# Nanobody replacements against a DUF6916 domain-containing protein

The starting design is a 121-residue nanobody (VHH) set against a DUF6916 domain-containing protein from Rhodobacterales. All structures and binding effects here are predictions from modelled interfaces, not measurements.

Target sequence: MDQDFTISDFQPQLKSPFSLVLGEEELALDLVEVTPKGQGARDGGAFALLWEGPLDPILDQGVYAMKSKALGQFEVFIVPVGQVDDVTQYEAVFT

Starting design: QVQLVESGGGLVQAGDSLRLSCAASGLTSNLLGMGWFRQAPGREREFVASILIVLDTTYGTDSVKGRFAISRDNAKNTMYLQMNSLKPEDTAVYYCAAYQYDSSNRPSQYWGQGTQVTVSS

Predicted complex (target, then binder):
């Protein structure tokens, strides 16, 4: 199944509900930044997404199933990049 | 095909340092990131540290913060984990992981075979 997302798929989803599927449970994440990152292998160029989630649990780096009403379910590689105030931040890069 | 080979493990004393290496082949321009995990006997594999390639940023877990440093030598296609101030609880098999997009733009995960680190008191 192809996942040919572009930055345009995510820009309108700022502040929209997203969740990661973790077995029987879900973890809510907020999309807080969408940033172009120049040219990559994908059509439309590379981009990065910054997510905020709860302080606990902190998810390990890995590939997860993510879903939203607008985009359905897809696979994403995310990495924890820090904790700020009362959130854990994660980044995903689409190249 | 992607291949990851860890090296540099061994038996050391508490307080010693080791540097682990992960030699990678078969990586493409679609490389997303690399990282280190570890697994002690009877425990689940746990995340240690990562590098995000495009963002050139690193992250490490609280248990190793300030003691371990992850780095990458692009010219040699090799990732490193510098482990300082080793403790017996750092004893584990250490695994290198890499992540890149496949031809369908789906992220894929690859693992090395692991290298044993044993820290005696």
């Amino acid at each position: 199944m192809d996942q040919d997302f572009t930055i345009s798929d995510f820009q309108p989803q700022l502040k929209s509900p997203f969740s990661l599927v973790l077995g029987e449970e879900e973890l809510a994440l907020d999309l807080v930044e969408v940033t172009p990152k120049g040219q990559g292998a994908r059509d439309g160029g590379a981009f990065a997404l910054l997510w905020e989630g709860p302080l606990d649990p902190i998810l390990d780096q890995g590939v997860y199933a993510m879903k939203s009403k607008a985009l359905g379910q897809f696979e994403v590689f995310i990495v924890p990049v820090g904790q700020v105030d009362d959130v854990t931040q994660y980044e995903a890069v689409f190249t | 095909q992607v291949q990851l080979v860890e090296s540099g493990g061994g038996l050391v004393q508490a307080g010693d340092s080791l540097r682990l290496s992960c030699a990678a082949s078969g990586l493409t321009s679609n490389l997303l990131g690399m990282g280190w995990f570890r697994q002690a006997p009877g425990r689940e594999r746990e995340f240690v540290a990562s590098i995000l390639i495009v963002l050139d940023t690193t992250y490490g877990t609280d248990s190793v913060k300030g003691r371990f440093a992850i780095s990458r030598d692009n010219a040699k296609n090799t990732m490193y984990l510098q482990m300082n101030s080793l403790k017996p609880e750092d004893t584990a098999v250490y695994y290198c992981a890499a992540y890149q997009y496949d031809s369908s733009n789906r992220p894929s995960q690859y693992w090395g075979q692991g290298t044993q680190v044993t820290v005696s008191s």

Residues are numbered sequentially along each chain, not by an antibody scheme. The binder's Leu32 (CDR1), Leu52 (CDR2) and Tyr99 (CDR3) gather around Phe77 on a target strand. Framework Phe47 and CDR2's Ser50 meet the target loop holding Gln61, while CDR3 residues 104 to 106 follow the target's N-terminal segment. Each step modifies the parent, meaning the best design so far.

## Step 1: serine in place of Asn30, asparagine in place of Tyr99, leucine in place of Tyr101

Together, these replacements are expected to lower affinity sharply, and the variant cannot be placed reliably. In the parent, Asn30 only grazes the target's Ala41, but Tyr99 lies against Gln61, Gly62, Val63 and Phe77, and Tyr101 touches Phe94 and hydrogen-bonds to the Val93 backbone. Losing the aromatic rings is a plausible cause, though no replacement is isolated.

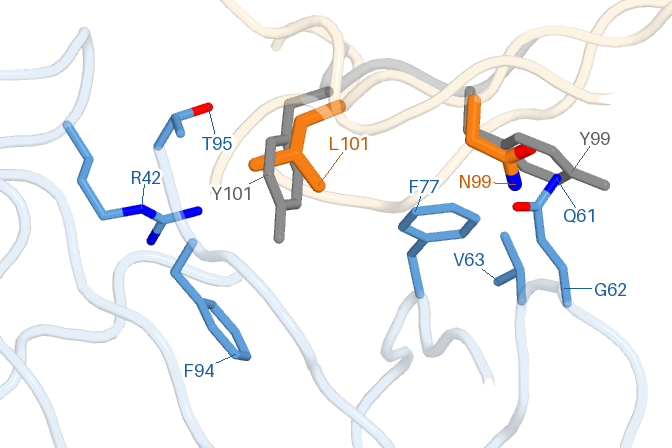
Asparagine 99 and leucine 101, overlaid on the parent's pose near target Phe77 and Phe94, with old side chains gray, new ones orange and target residues blue. Throughout, dashed lines are the polar contacts of just the one model drawn; only those that persist from model to model count as bonds in the text.

## Step 2: alanine in place of Ser50

The alanine variant is predicted to be a much weaker binder than the parent, with no dependable pose. Ser50 hydrogen-bonds to the target's Gln61. Alanine lacks the hydroxyl, which may leave that amide without a polar partner.

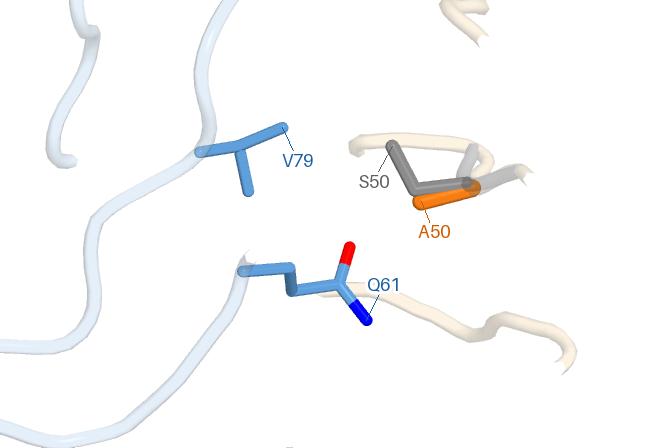
Alanine 50, overlaid on the parent's pose beside target Gln61 and Val79.

## Step 3: tyrosine in place of Gly35

With tyrosine here, the computed binding is greatly weakened and the pose uncertain. Gly35, in CDR1, just reaches the target's Gln61. A large ring probably does not fit where glycine sits.

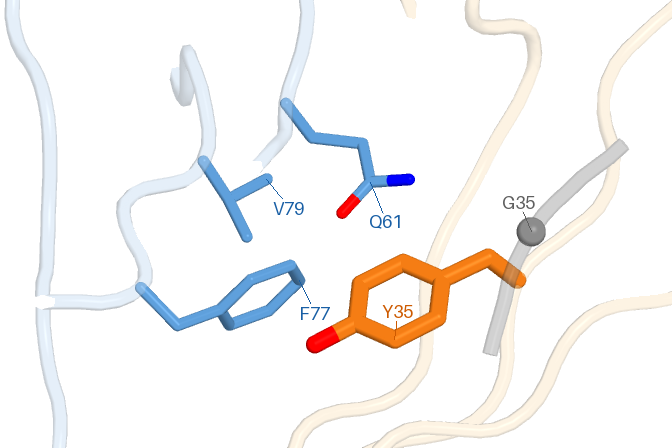
Tyrosine in place of Gly35, with target Gln61, Phe77 and Val79.

## Step 4: arginine in place of Ser50

Compared with the parent, the binder carrying arginine shows essentially no change in predicted affinity. The serine's hydrogen bond to the target's Gln61 gives way to a longer side chain that rests on Gln61 and Val79 and bonds to the Pro80 backbone. The binder's Tyr59 loses its contact with Pro80. Unlike alanine, arginine seems to compensate with a polar contact of its own. The parent keeps serine.

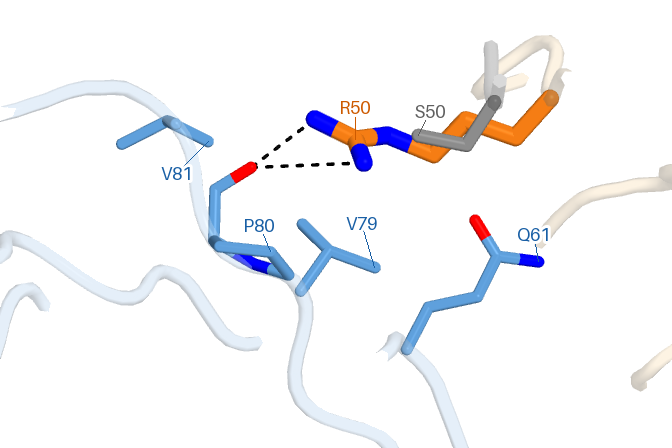
Arginine in place of Ser50, with target Gln61, Val79 and Pro80.

## Step 5: lysine in place of Tyr59, threonine in place of Tyr101, proline in place of Ser104

Introduced into the parent, these replacements produce a large predicted loss in binding and leave the pose unresolved. They remove the ring resting on the target's Pro80, the ring beside Phe94 and the hydroxyl bonded to Asp2. Proline also has no amide hydrogen, which could disrupt the backbone pairing of position 104 with the target's Gln3. The individual effects cannot be separated.

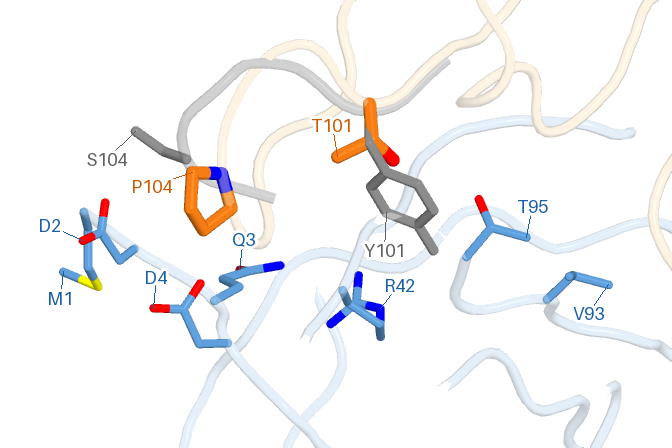
Proline 104 and threonine 101, overlaid on the parent's pose near target Asp2, Gln3 and Val93.

## Step 6: lysine in place of Leu52, glutamate in place of Asn105, isoleucine in place of Arg106

This variant is modelled as strongly destabilizing for binding, without a trustworthy pose. In the parent, Leu52 covers the target's Phe77 and Val79, Asn105 hydrogen-bonds to Asp4, and Arg106 forms a salt bridge with Glu75. A charge on the hydrophobic patch, an acid facing Asp4 and the missing salt bridge could each contribute.

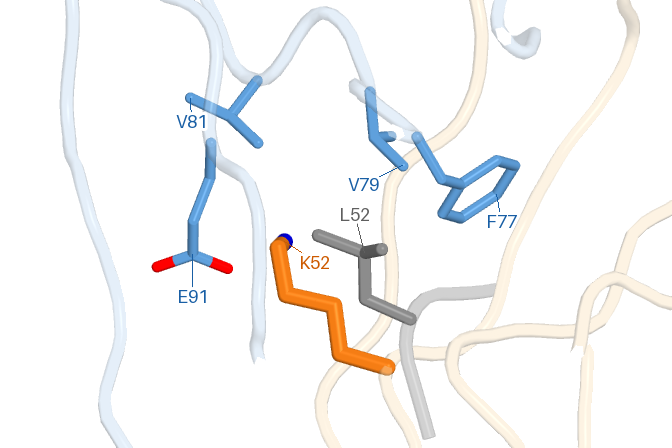
Lysine in place of Leu52, with target Phe77, Val79 and Glu91.

## Step 7: glycine in place of Ser104

Glycine here is expected to raise affinity, and the variant becomes the parent. The serine's contacts with the target's Asp2 disappear, while the backbone hydrogen bond to Gln3 remains. Elsewhere, the binder's Phe47 reaches Pro80, and Ser50 stays against Gln61 without hydrogen-bonding to it. The contacts do not clearly explain the gain, but they suggest that the backbone matters more than the hydroxyl at 104.

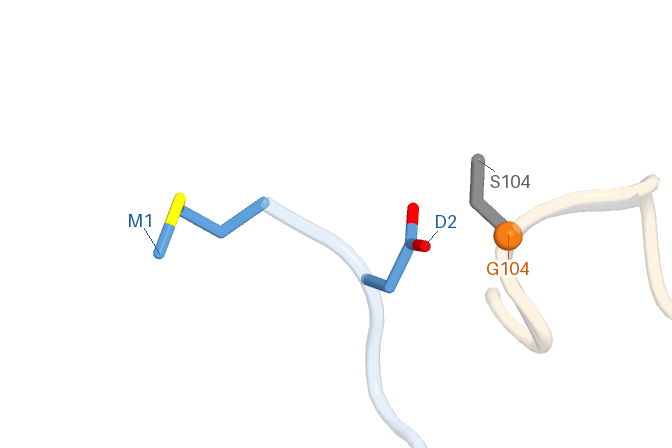
Glycine in place of Ser104, with target Met1 and Asp2.

## Step 8: valine in place of Leu52, glutamate in place of Tyr59, lysine in place of Pro107

This variant is a far weaker binder than the parent in the prediction, and its position on the target is unclear. The parent's Leu52 touches the target's Phe77, Val79 and Val93, Tyr59 covers Pro80 and Val81, and Pro107 sits on Val63, Glu75 and Val76. Shortening one side chain and charging the others may spoil this largely nonpolar packing, in unknown shares.

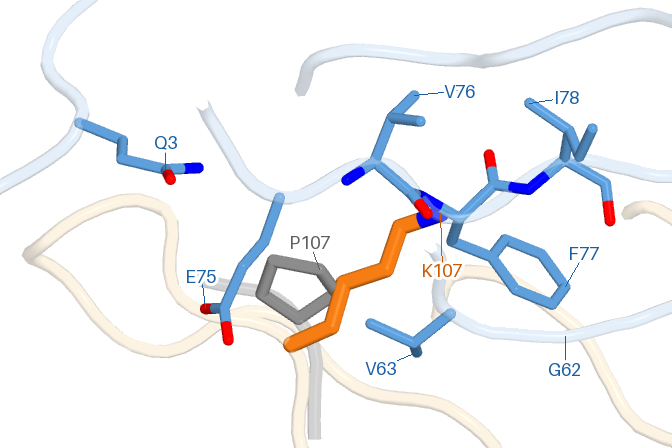
Lysine 107, overlaid on the parent's pose near target Val63, Glu75 and Val76.

## Step 9: histidine in place of Asn105

With histidine, predicted binding is weakened relative to the parent. Asn105 hydrogen-bonds to the target's Asp4 and leans on Arg42, whereas the histidine merely lies against Asp4. In this setting the ring apparently fails to reproduce the amide's interactions, and asparagine stays.

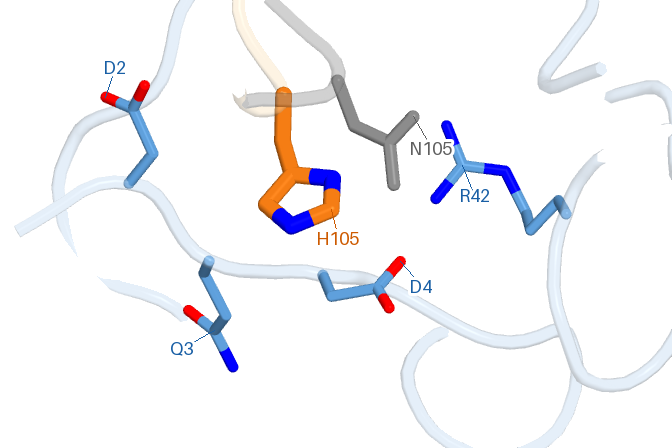
Histidine in place of Asn105, with target Asp4 and Arg42.

## Step 10: arginine in place of Gly35, glycine in place of Ser50, alanine in place of Leu52

The binder carrying these replacements shows a large loss of computed affinity and finds no convincing pose. Arginine adds bulk near the target's Gln61, glycine removes the serine touching that residue, and alanine trims the leucine covering Phe77, Val79 and Val93. Crowding and lost packing are both plausible, consistent with steps 2 and 3, but neither is isolated.

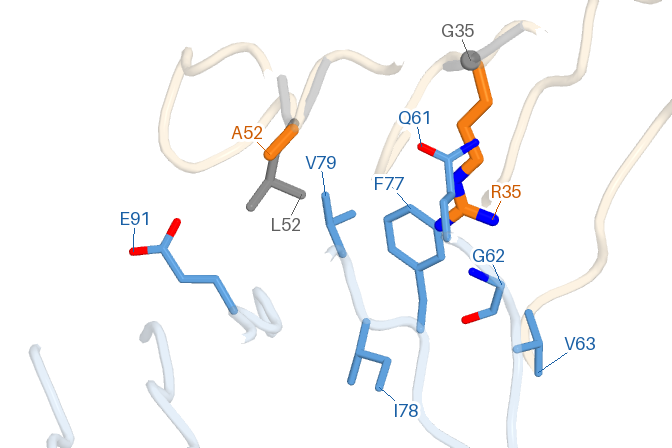
Alanine 52 and arginine 35, overlaid on the parent's pose near target Gln61, Phe77 and Val79.

## Step 11: threonine in place of Arg106

Introduced into the parent, threonine produces a predicted loss in binding. In this parent, Arg106 lies against the target's Gln3, while threonine touches Glu75 instead. The hydrogen bonds from the binder's Gly104 to Gln3 and Tyr101 to Val93 also go, as does Val54's contact with Thr95. The long arginine may therefore help hold CDR3 in register.

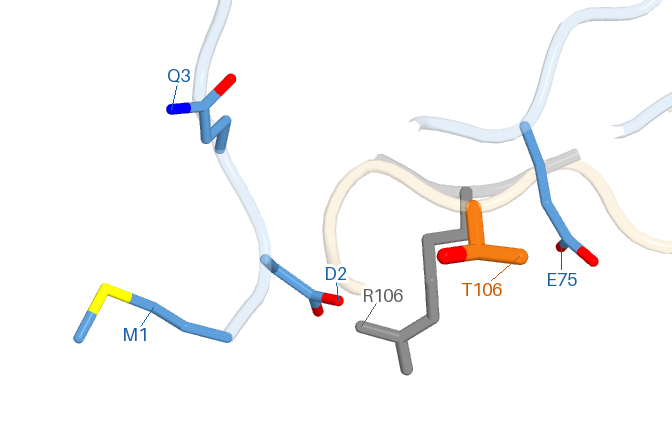
Threonine in place of Arg106, with target Gln3 and Glu75.

## Step 12: valine in place of Tyr59

Valine is modelled as roughly neutral for binding, and the parent keeps tyrosine. The ring's packing on the target's Pro80 and Val81 is exchanged for a glancing contact with Gln61. The binder's Phe47 leaves Pro80 and Leu55 leaves Lys37, but Ser50 regains its hydrogen bond to Gln61, which may offset the losses.

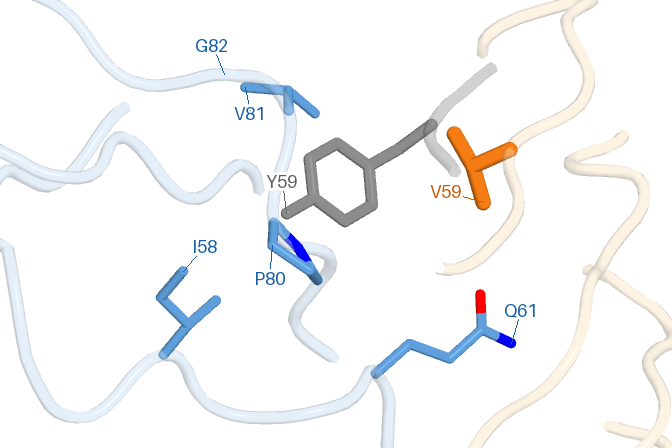
Valine in place of Tyr59, with target Gln61, Pro80 and Val81.

## Step 13: tyrosine in place of Asn105

Tyrosine here is expected to lower affinity substantially. It lies against the target's Gln3, Asp4 and Arg42 but lacks the asparagine's hydrogen bond to Asp4, and the binder's Tyr101 comes away from Phe94. The large ring seems to trade a specific polar interaction for contact that disturbs the loop.

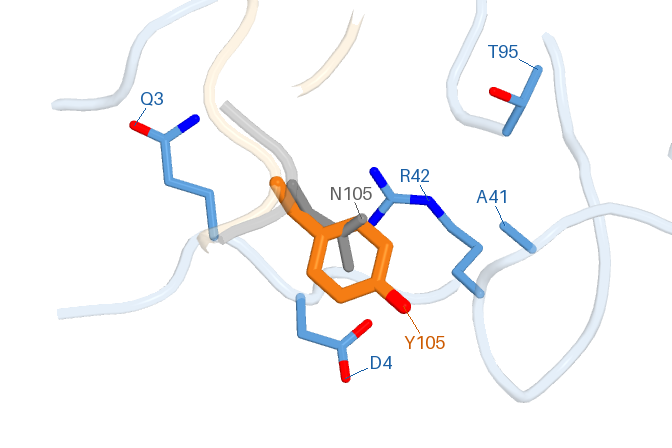
Tyrosine in place of Asn105, with target Gln3, Asp4 and Arg42.

## Step 14: alanine in place of Gly33, histidine in place of Asn105, lysine in place of Ser108

This variant is predicted to be a stronger binder than the parent and takes over that role. Ala33, in CDR1, rests on the target's Phe77, which glycine only skimmed. His105 now preserves both the hydrogen bond to Asp4 and the contact with Arg42. Lys108 brushes Val63 and Glu75, where serine had no consistent contact. Meanwhile the binder's Ser50 bonds to Gln61 again, Leu52 leaves Phe77 and Phe47 leaves Pro80.

Histidine alone was unfavorable in step 9, so its effect seems to depend on its companions, or they outweigh it. The gain belongs to the combination.

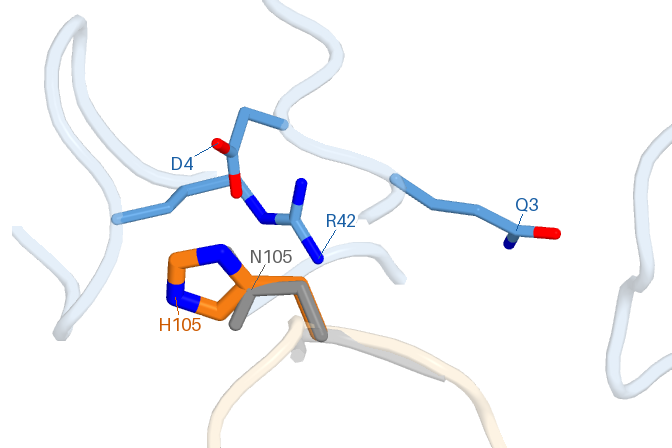
Histidine in place of Asn105, with target Gln3, Asp4 and Arg42.

## Step 15: leucine in place of Ala33, tyrosine in place of Leu52, glutamine in place of His105

With these replacements, computed binding is severely weakened and no reliable pose emerges. Ala33 and Leu52 already touch the target's Phe77 and Val79, respectively, so enlarging both may overfill the space. Glutamine may also miss the histidine's bond to Asp4. The step cannot distinguish these possibilities.

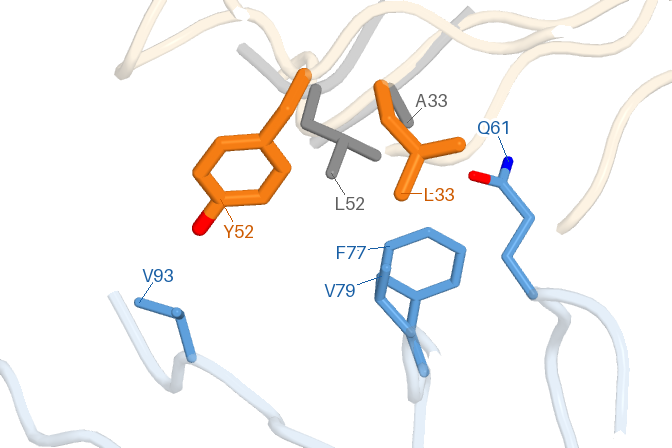
Tyrosine 52 and leucine 33, overlaid on the parent's pose near target Phe77 and Val79.

## Step 16: leucine in place of Gly104

The binder carrying leucine shows about the same predicted affinity as the parent, which keeps glycine. Leucine retains the backbone bond to the target's Gln3 and adds contact with Asp2, while the binder's His105 touches Asp4 without bonding to it. Since a bulky residue is tolerated, small size alone is unlikely to explain step 7.

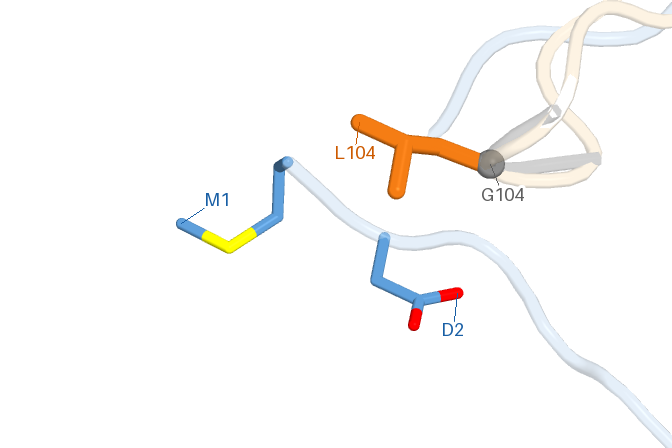
Leucine in place of Gly104, with target Met1 and Asp2.

## Step 17: leucine in place of Tyr59

Introduced into the parent, leucine produces a steep predicted loss in binding, with the pose in doubt. Here Tyr59 hydrogen-bonds to the target's Gln61 as well as touching Val79 and Pro80, and leucine cannot supply that bond. Valine was tolerated in an earlier parent without it, so either context or side-chain shape may explain the difference.

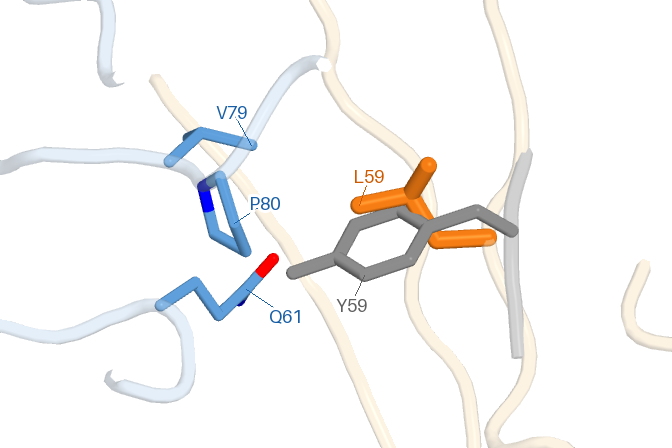
Leucine 59, overlaid on the parent's pose near target Gln61, Val79 and Pro80.

## Step 18: proline in place of Leu55

Proline is modelled as stabilizing for binding and is carried forward. Leu55 only lightly touches the target's Glu91 and Val93, and proline keeps just the faint Glu91 contact. The binder's Val54 also leaves Thr95, and Tyr99 leaves Val63. The contacts do not account for the gain, though proline might stiffen CDR2 in a suitable shape.

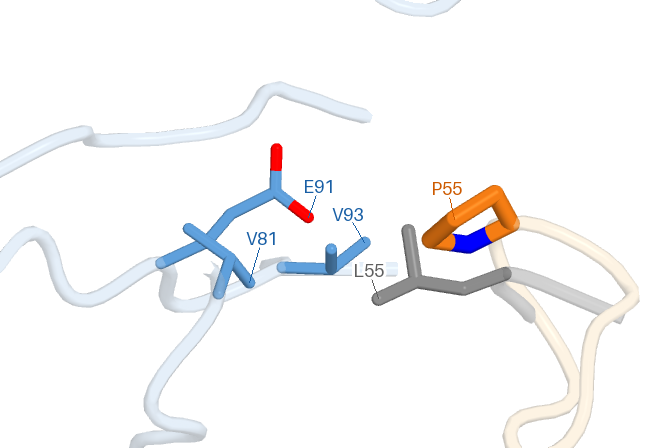
Proline in place of Leu55, with target Val81, Glu91 and Val93.

## The resulting design

The step 18 variant is the best overall, with a confidently modelled interface and far better predicted binding than the start. It carries Ala33, Pro55, Gly104, His105 and Lys108.

Final design: QVQLVESGGGLVQAGDSLRLSCAASGLTSNLLAMGWFRQAPGREREFVASILIVPDTTYGTDSVKGRFAISRDNAKNTMYLQMNSLKPEDTAVYYCAAYQYDSGHRPKQYWGQGTQVTVSS

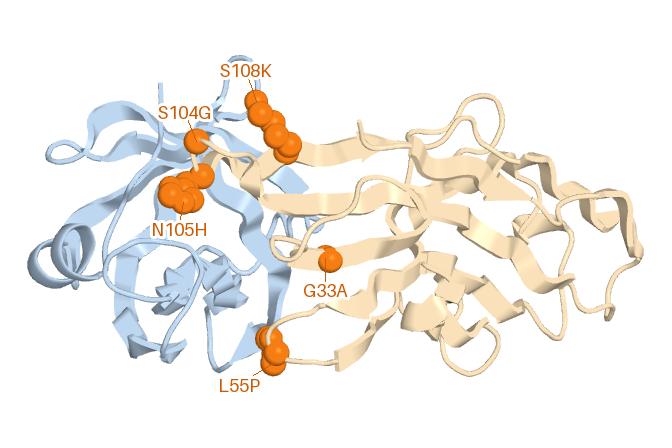
The final complex, with the target pale blue, the binder pale orange and side chains that differ from the start as orange spheres.

## What this target wants from a binder

The predictions favor close nonpolar packing on the target's strands: binder Leu32, Ala33 and Tyr99 on Phe77, Leu52 on Val79, Val54 on Val93, Tyr101 on Phe94, and Pro107 on Val63 and Val76. Evidence on replacing these comes only from combined changes, and Leu32 and Val54 are untested.

Around the target's Gln61, they favor a side chain capable of hydrogen bonding at binder position 50, serine or arginine, and tyrosine at 59 in the later setting. Along the target's N-terminus, they favor backbone pairing from glycine or leucine at 104, a partner for Asp4 at 105 (asparagine, or histidine alongside Ala33 and Lys108), and arginine at 106, which finally bonds to the Met1 backbone. At the peripheral position 55, proline is preferred to leucine.

The predictions argue against bulk at 35, alanine at 50, leucine at 59, tyrosine at 105 and threonine at 106, and against stripping or charging several packing residues at once.